Mutational analysis of a nanobody against a YokE-like PH domain-containing protein

The target was a YokE-like PH domain-containing protein from Enterococcus. Its site consisted mainly of strands and loops, where exposed hydrophobic side chains lay among acidic and basic ones.

Target sequence: MGFILQHEELKNYLKERNLLFGSDKIVYAQLPAENYAWLSITTKSIVILQVDMFGRLVKEGELVLNAEQTAFRFMENTFASYNFIAKENEKNEEFFIFKISKRILGNKQHKRDLEDLKQLYIKK

Starting nanobody: QVQLVESGGGLVQAGGSLRLSCAASGFTDSLYQTWWYRQAPGKEREWVAAISNRSGRTWYADSVKGRFTISRDNAKNTVYLQMNSLKPEDTAVYYCNVTVLLDDDDYDNYWGQGTQVTVSA

Backbone model:
Amino acid sequence: MGFILQHEELKNYLKERNLLFGSDKIVYAQLPAENYAWLSITTKSIVILQVDMFGRLVKEGELVLNAEQTAFRFMENTFASYNFIAKENEKNEEFFIFKISKRILGNKQHKRDLEDLKQLYIKK
Amino acid sequence: QVQLVESGGGLVQAGGSLRLSCAASGFTDSLYQTWWYRQAPGKEREWVAAISNRSGRTWYADSVKGRFTISRDNAKNTVYLQMNSLKPEDTAVYYCNVTVLLDDDDYDNYWGQGTQVTVSA
């Protein structure tokens, strides 16, 4: 993991790509292949922004997932992290898993956005 | 045992096409996704395309949209990546990955060995 982007930089990129919706919560995550990405999450979409070995955004490497038909859960993985799981609501036919540290050194907004997401999506 | 075997890589001129295969064994009723990743020399592995085993939905990185198509043949338990309009920038080792959702919302990863794709100018 290289240097850590700030939310203003991430929002500028999302706006440039027409992927910023104003309610975006932006968190840093590890994917199952142990690579890293920034996630921009709204009720309508999850945008996955790949980073390179220096922590810079990979141009045009983003993936966009439709969140409207997707159930989300945060499951505590360790004292320091969550698994954030997105599953198709009614058919349970697809999923995505992200490992999200509770905090990221050098980016305090990550923790704030993560707490907002938890309030929106935590279910028992 | 779960095993993944990639094939179909090779040397091709810019503008050409290749079809990669990822043959899987050991998966029956699990919910999983097959991903293609690539890793160019000196760079980190990056995802390229994905397909869900049940829904058949696909996702593509913007850098390959319109040029690459991921598909699956459930009878053969094989996922394909059709790569058209290849560019030198597509030169990389291509890996298939299967991510399986487990009970307790954890996961397992399985990787193939990789197949080299080289695109000459």
């Amino acid at each position: 993991m290289g240097f850590i982007l700030q939310h203003e930089e991430l929002k500028n990129y999302l706006k440039e790509r027409n992927l910023l919706f104003g309610s975006d919560k932006i968190v840093y995550a590890q994917l199952p292949a142990e690579n890293y990405a920034w996630l921009s999450i709204t009720t309508k979409s999850i945008v996955i922004l790949q980073v390179d070995m220096f922590g810079r955004l990979v141009k045009e490497g983003e993936l966009v997932l439709n969140a409207e038909q997707t159930a989300f859960r945060f499951m505590e993985n360790t004292f320091a992290s969550y698994n954030f799981i997105a599953k198709e609501n009614e058919k349970n036919e697809e999923f995505f898993i992200f490992k999200i540290s509770k905090r990221i050194l050098g980016n305090k907004q990550h923790k704030r956005d993560l707490e907002d997401l938890k309030q929106l999506y935590i279910k028992k | 045992q779960v095993q993944l075997v990639e094939s179909g890589g090779g040397l091709v001129q810019a503008g050409g096409s290749l079809r990669l295969s990822c043959a899987a064994s050991g998966f029956t009723d699990s919910l999983y996704q097959t991903w293609w990743y690539r890793q160019a020399p000196g760079k980190e592995r990056e995802w390229v395309a994905a397909i869900s085993n049940r829904s058949g939905r696909t996702w593509y990185a913007d850098s390959v949209k319109g040029r690459f198509t991921i598909s699956r043949d459930n009878a053969k338990n094989t996922v394909y990546l059709q790569m058209n309009s290849l560019k030198p920038e597509d030169t990389a080792v291509y890996y298939c990955n299967v991510t399986v959702l487990l009970d307790d919302d954890d996961y397992d990863n399985y990787w193939g060995q990789g197949t080299q794709v080289t695109v000459s100018a």

All structures were modelled and all effects on binding were judged computationally; nothing was measured. Each design was compared with the parent sequence, the best design up to that point. Numbering is sequential along each chain and follows no antibody scheme. Residues belong to the binder unless assigned to the target.

1. Thr99→Leu + Asp105→Gly altered CDR3, where Thr99 had rested on target Pro32 and Phe95, and Asp105 had formed a salt bridge with target Arg73 beside target Met75 and Ile85. Predicted affinity fell sharply. No reliable complex was obtained, so the lost charge pair and the bulkier leucine both remained possible causes.

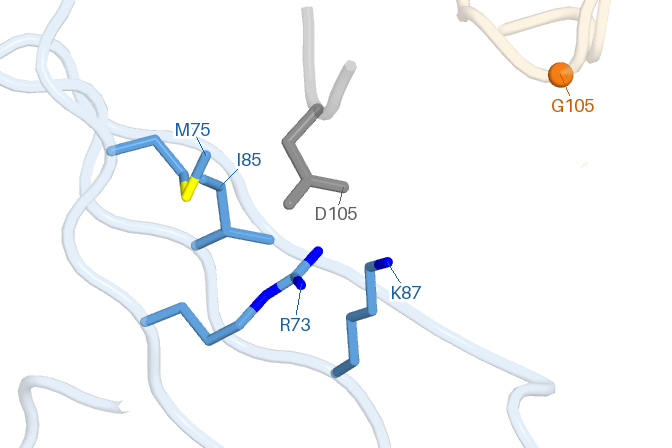
Asp105→Gly overlaid on the parent pose, with the old side chain gray, the new one orange, and target Arg73, Met75, Ile85 and Lys87 blue. Throughout, dashed lines are the polar contacts of just the one model drawn; only those that persist from model to model count as bonds in the text.

2. Leu31→Ile + Asn109→Gly replaced a CDR1 leucine lying against target Glu93 and Phe95 and a CDR3 asparagine hydrogen-bonded to the backbone of target Pro32. The design ranked worse, and its placement was uncertain. Glycine cannot make a side-chain hydrogen bond, though the altered branching at position 31 may also have mattered.

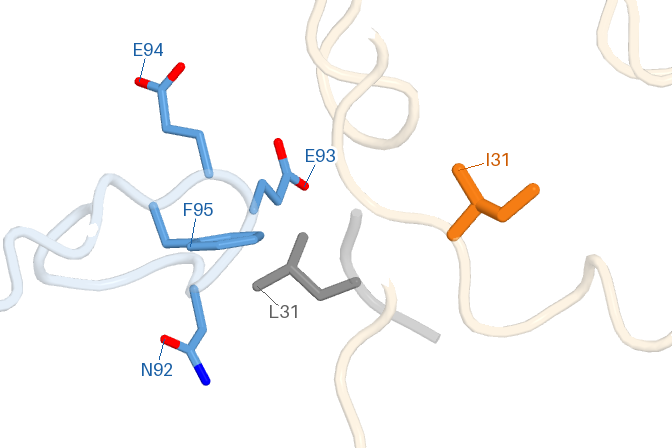
Leu31→Ile overlaid on the parent pose, near target Glu93 and Phe95.

3. In Ser52→Asn + Leu101→Gln, the original CDR2 serine had bonded to the backbone of target Glu93, and the leucine had contacted target Lys87, Phe95 and Ile97. Predicted binding was greatly reduced, and no dependable pose emerged. A polar amide may have suited this largely hydrophobic patch poorly, but neither mutation was isolated.

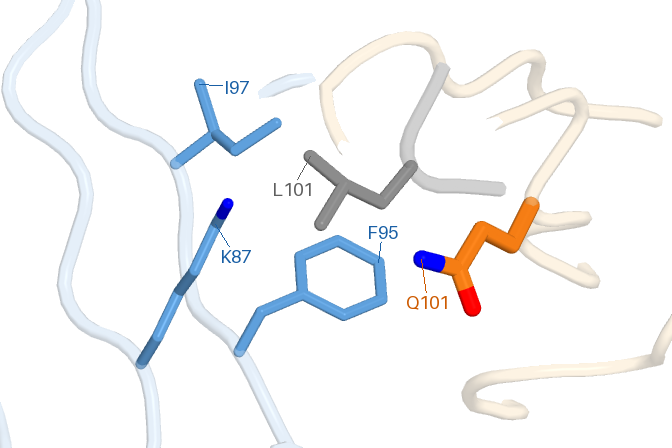
Leu101→Gln overlaid on the parent pose, with target Lys87, Phe95 and Ile97.

4. Thr99→Leu + Asn109→Ser changed two residues that had both touched target Pro32. Predicted affinity fell, and the new contacts could not be assigned. Leucine may have fitted badly, or serine may have been too short to keep asparagine's hydrogen bond.

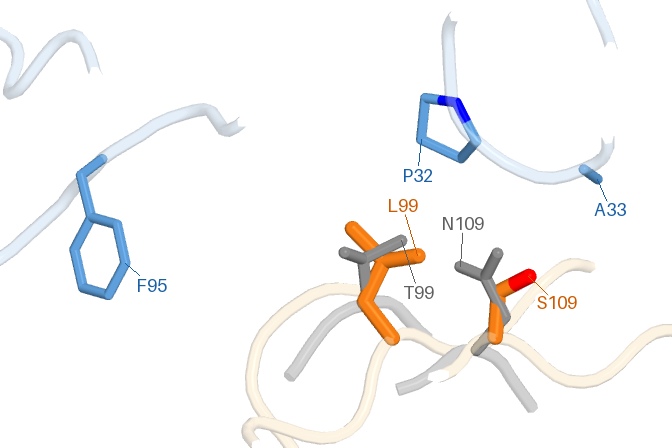
Thr99→Leu + Asn109→Ser beside target Pro32, Ala33 and Phe95.

5. Asp106→Ser removed a CDR3 charge that had only grazed target Asn83 and Ile97. Predicted binding was essentially unchanged, and the parent sequence was retained. Serine also stayed at the margin, and the backbone hydrogen bond from Asp105 to target Asn83 disappeared at no evident cost.

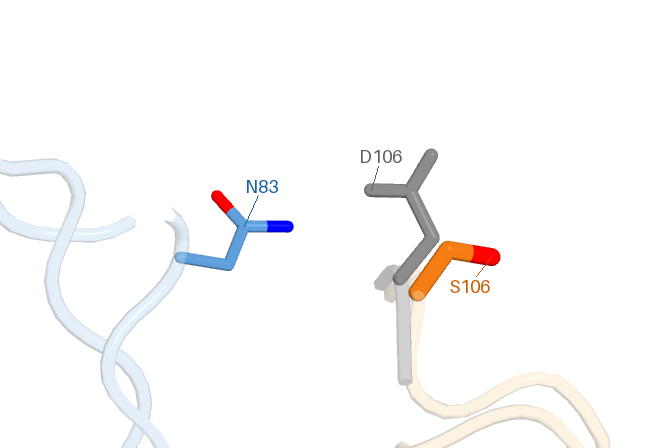
Asp106→Ser near target Asn83.

6. Asp105→Pro replaced the salt-bridge partner of target Arg73. The design ranked about the same and was not adopted. Proline lay against target Met75, Asn83 and Ile85, while target Lys87 lost contact with Leu101 and paired with Asp104. The packing and the new charge pair plausibly offset the losses.

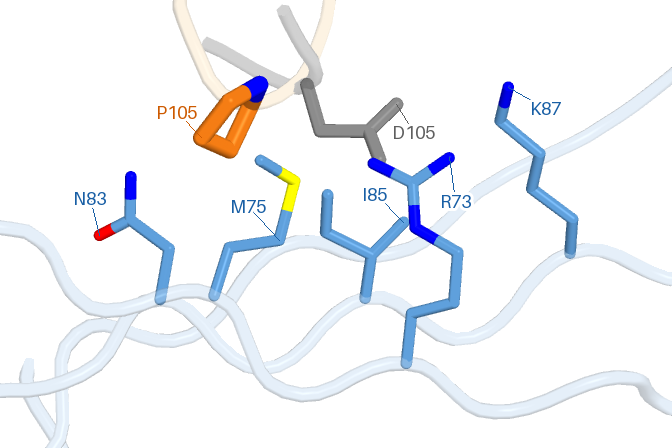
Asp105→Pro among target Arg73, Met75, Asn83, Ile85 and Lys87.

7. Gln33→Gly + Leu101→His altered two neighbours of target Phe95; Gln33, in CDR1, had bonded to its backbone and also touched target Phe96. The design ranked far worse and could not be placed with confidence. Removing one side chain and making the other more polar probably disrupted contact with this aromatic patch.

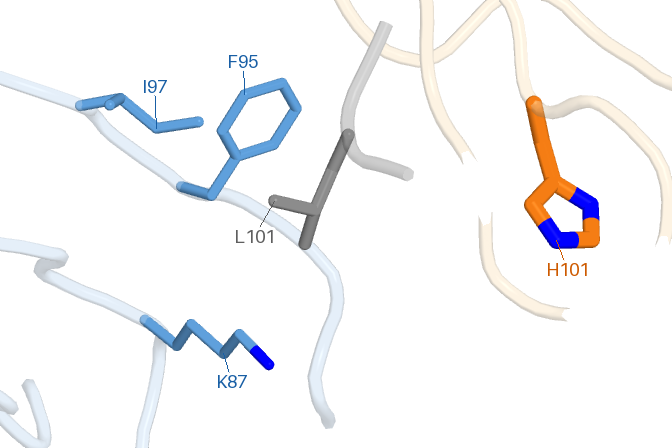
Leu101→His overlaid on the parent pose, with target Lys87, Phe95 and Ile97.

8. Asn109→Trp exchanged the amide bonded to target Pro32 for a large aromatic ring. Predicted affinity fell. The pose was uncertain, but a lost hydrogen bond or crowding could account for the result.

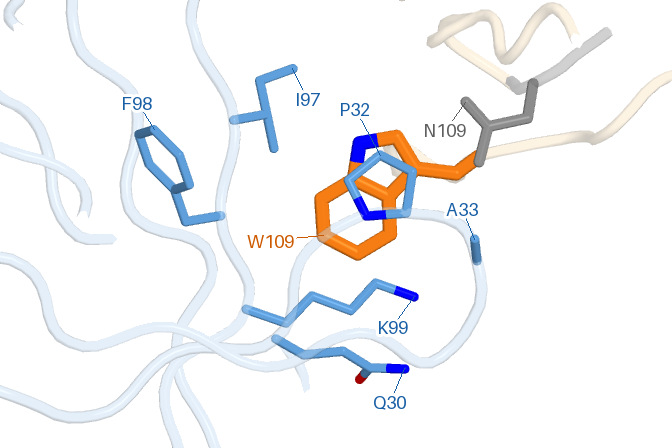
Asn109→Trp with target Pro32, Ala33, Ile97 and Lys99.

9. Thr99→Ile + Asp106→Ser changed the threonine against target Pro32 and Phe95 together with the peripheral aspartate. Predicted affinity rose, and this design became the parent sequence. Ile99 kept both contacts, Ser106 had no stable partner, framework Trp47 gained a hydrogen bond to the backbone of target Gly61, and Asp105 again lost its bond to target Asn83. Because Asp106→Ser alone had been neutral, isoleucine was the likely contributor. It adds nonpolar surface while keeping threonine's β-branched shape, which the leucine in designs 1 and 4 lacked.

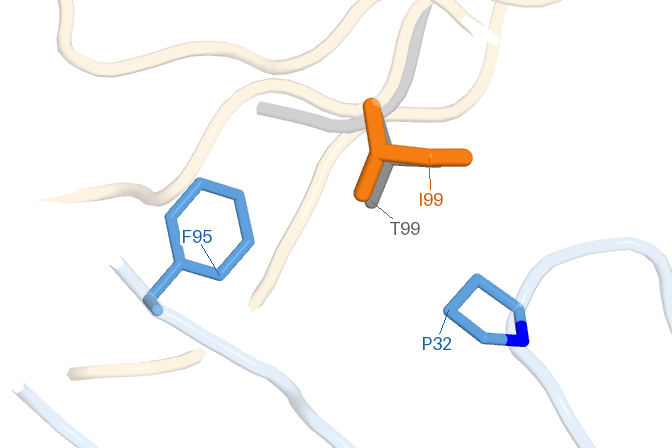
Thr99→Ile beside target Pro32 and Phe95.

10. Ser52→Gly + Arg57→Lys modified CDR2, where serine had bonded to the backbone of target Glu93 and arginine had paired with target Glu88 and Glu94. The design ranked better, and both mutations were carried forward. Gly52 only brushed target Glu94, and Lys57 kept just the salt bridge to target Glu88. These sparser contacts did not explain the gain.

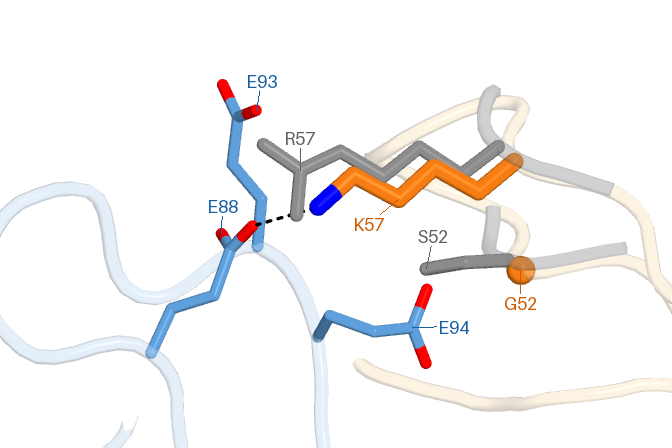
Ser52→Gly + Arg57→Lys with target Glu88, Glu93 and Glu94.

11. Asp105→Arg reversed a charge that by then paired with both target Arg73 and Lys87. Predicted binding was reduced. Arginine touched only target Met75, and although Asp104 took over the pairing with target Arg73, Ser55 lost a backbone hydrogen bond to target Glu93. A positive side chain probably suited these basic surroundings poorly.

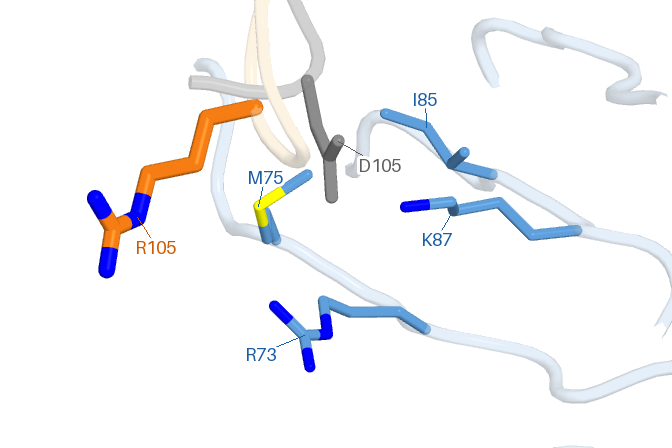
Asp105→Arg among target Arg73, Met75, Ile85 and Lys87.

12. Leu31→Pro + Gln33→Leu replaced the leucine on target Glu93 and Phe95 and the glutamine hydrogen-bonded to target Glu94 and Phe95. The design ranked worse. Pro31 made no lasting contact, Leu33 touched only target Phe96, and Arg54 and Ser55 lost hydrogen bonds to the target. Leucine cannot reproduce glutamine's polar contacts, and proline may have distorted CDR1.

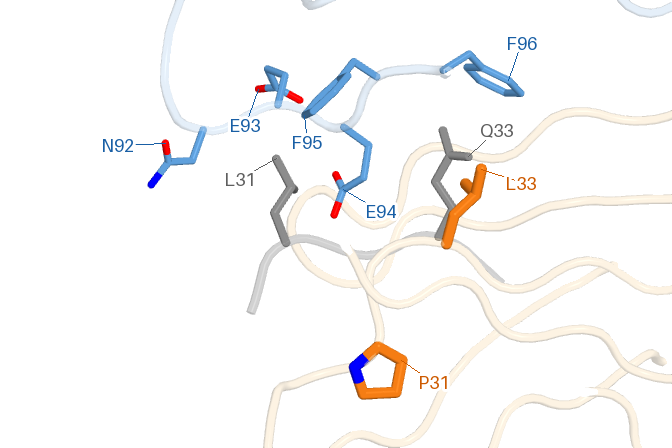
Leu31→Pro + Gln33→Leu along target Asn92 to Phe96.

13. Leu31→Pro + Asp105→Gly removed the same CDR1 leucine and the aspartate bridging target Arg73 and Lys87. Predicted affinity fell steeply. Pro31 still touched target Phe95, but Gly105 only skimmed the surface, and Arg54 and Ser55 again lost hydrogen bonds, although Arg54 gained a salt bridge to target Glu93. Unlike proline in design 6, glycine offered little packing in place of the charge, which may have compounded the CDR1 change.

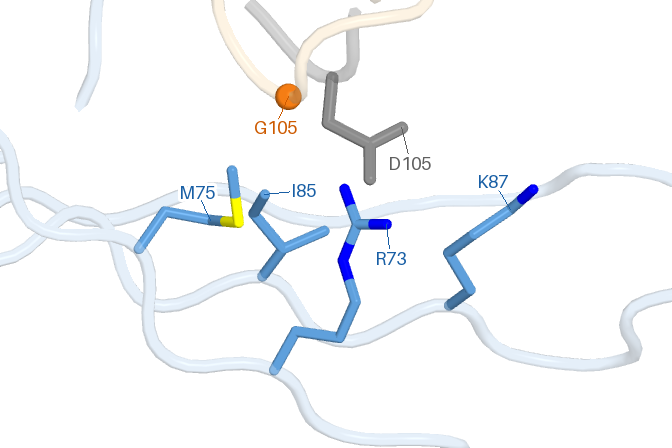
Asp105→Gly among target Arg73, Met75, Ile85 and Lys87.

14. Asn53→Ser + Asp104→Gly + Asp105→Arg changed a CDR2 residue without stable contacts, an aspartate grazing target Met75, and the aspartate paired with target Arg73 and Lys87. Predicted binding was improved, giving a new parent sequence. Arg105 formed a salt bridge with target Glu76, despite the nearby positive charge of target Lys123. Ser53 hydrogen-bonded to target Glu94 and Tyr107 to target Lys99, while Leu31 and Gln33 lost their packing against target Phe95. Since arginine alone had ranked worse, its companions evidently mattered; a flexible Gly104 may have let it reach an acidic partner.

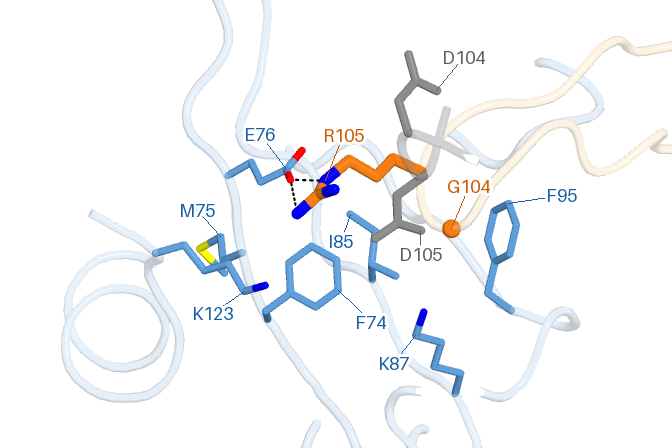
Asp104→Gly + Asp105→Arg with target Met75, Glu76, Lys87 and Lys123.

15. Ser106→Asp restored the original residue at a position in faint contact with target Phe95. Predicted affinity rose, and the mutation was kept. Aspartate made the same faint contact, which left the gain unexplained. The reverse exchange had been neutral in design 5, suggesting that its effect depended on the surrounding loop.

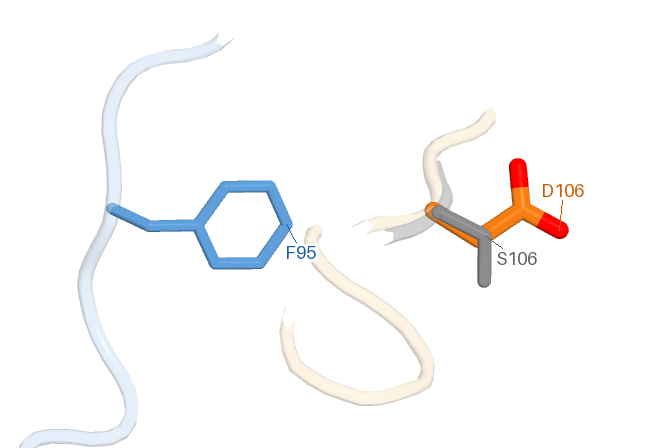
Ser106→Asp near target Phe95.

Design 15 was the best overall and ranked far better than the start, with a confidently predicted interface. It carried Ser52→Gly + Asn53→Ser + Arg57→Lys + Thr99→Ile + Asp104→Gly + Asp105→Arg.

Final nanobody: QVQLVESGGGLVQAGGSLRLSCAASGFTDSLYQTWWYRQAPGKEREWVAAIGSRSGKTWYADSVKGRFTISRDNAKNTVYLQMNSLKPEDTAVYYCNVIVLLDGRDYDNYWGQGTQVTVSA

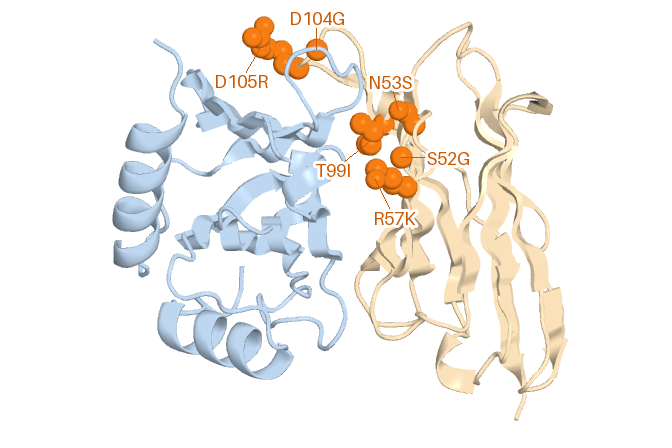
The final complex, with the target pale blue, the binder pale orange and side chains differing from the start as orange spheres.

The predictions favored a binder that covered target Pro32, Phe95 and Ile97 with hydrophobic CDR3 side chains: β-branched Ile99, Leu101 and Tyr107. Polar contacts bordered this patch, from Gln33 to the backbone of target Phe95, Ser53 to target Glu94 and Arg54 to target Glu93. Trp35, Trp47 and Trp59 covered the surface around target Leu63, Leu65 and Phe96, and Asp62 paired with target Arg17, although these four binder positions were never varied. Gly52 and Lys57 were favored as a pair, and Arg105 only in the company of Ser53 and Gly104, preferably with Asp106. The predictions disfavored tryptophan at 109 and an isolated charge reversal at 105. Less certainly, because they appeared only in combinations, they also disfavored leucine at 99, polar residues at 101, glycine at 105 and replacement of Leu31 or Gln33.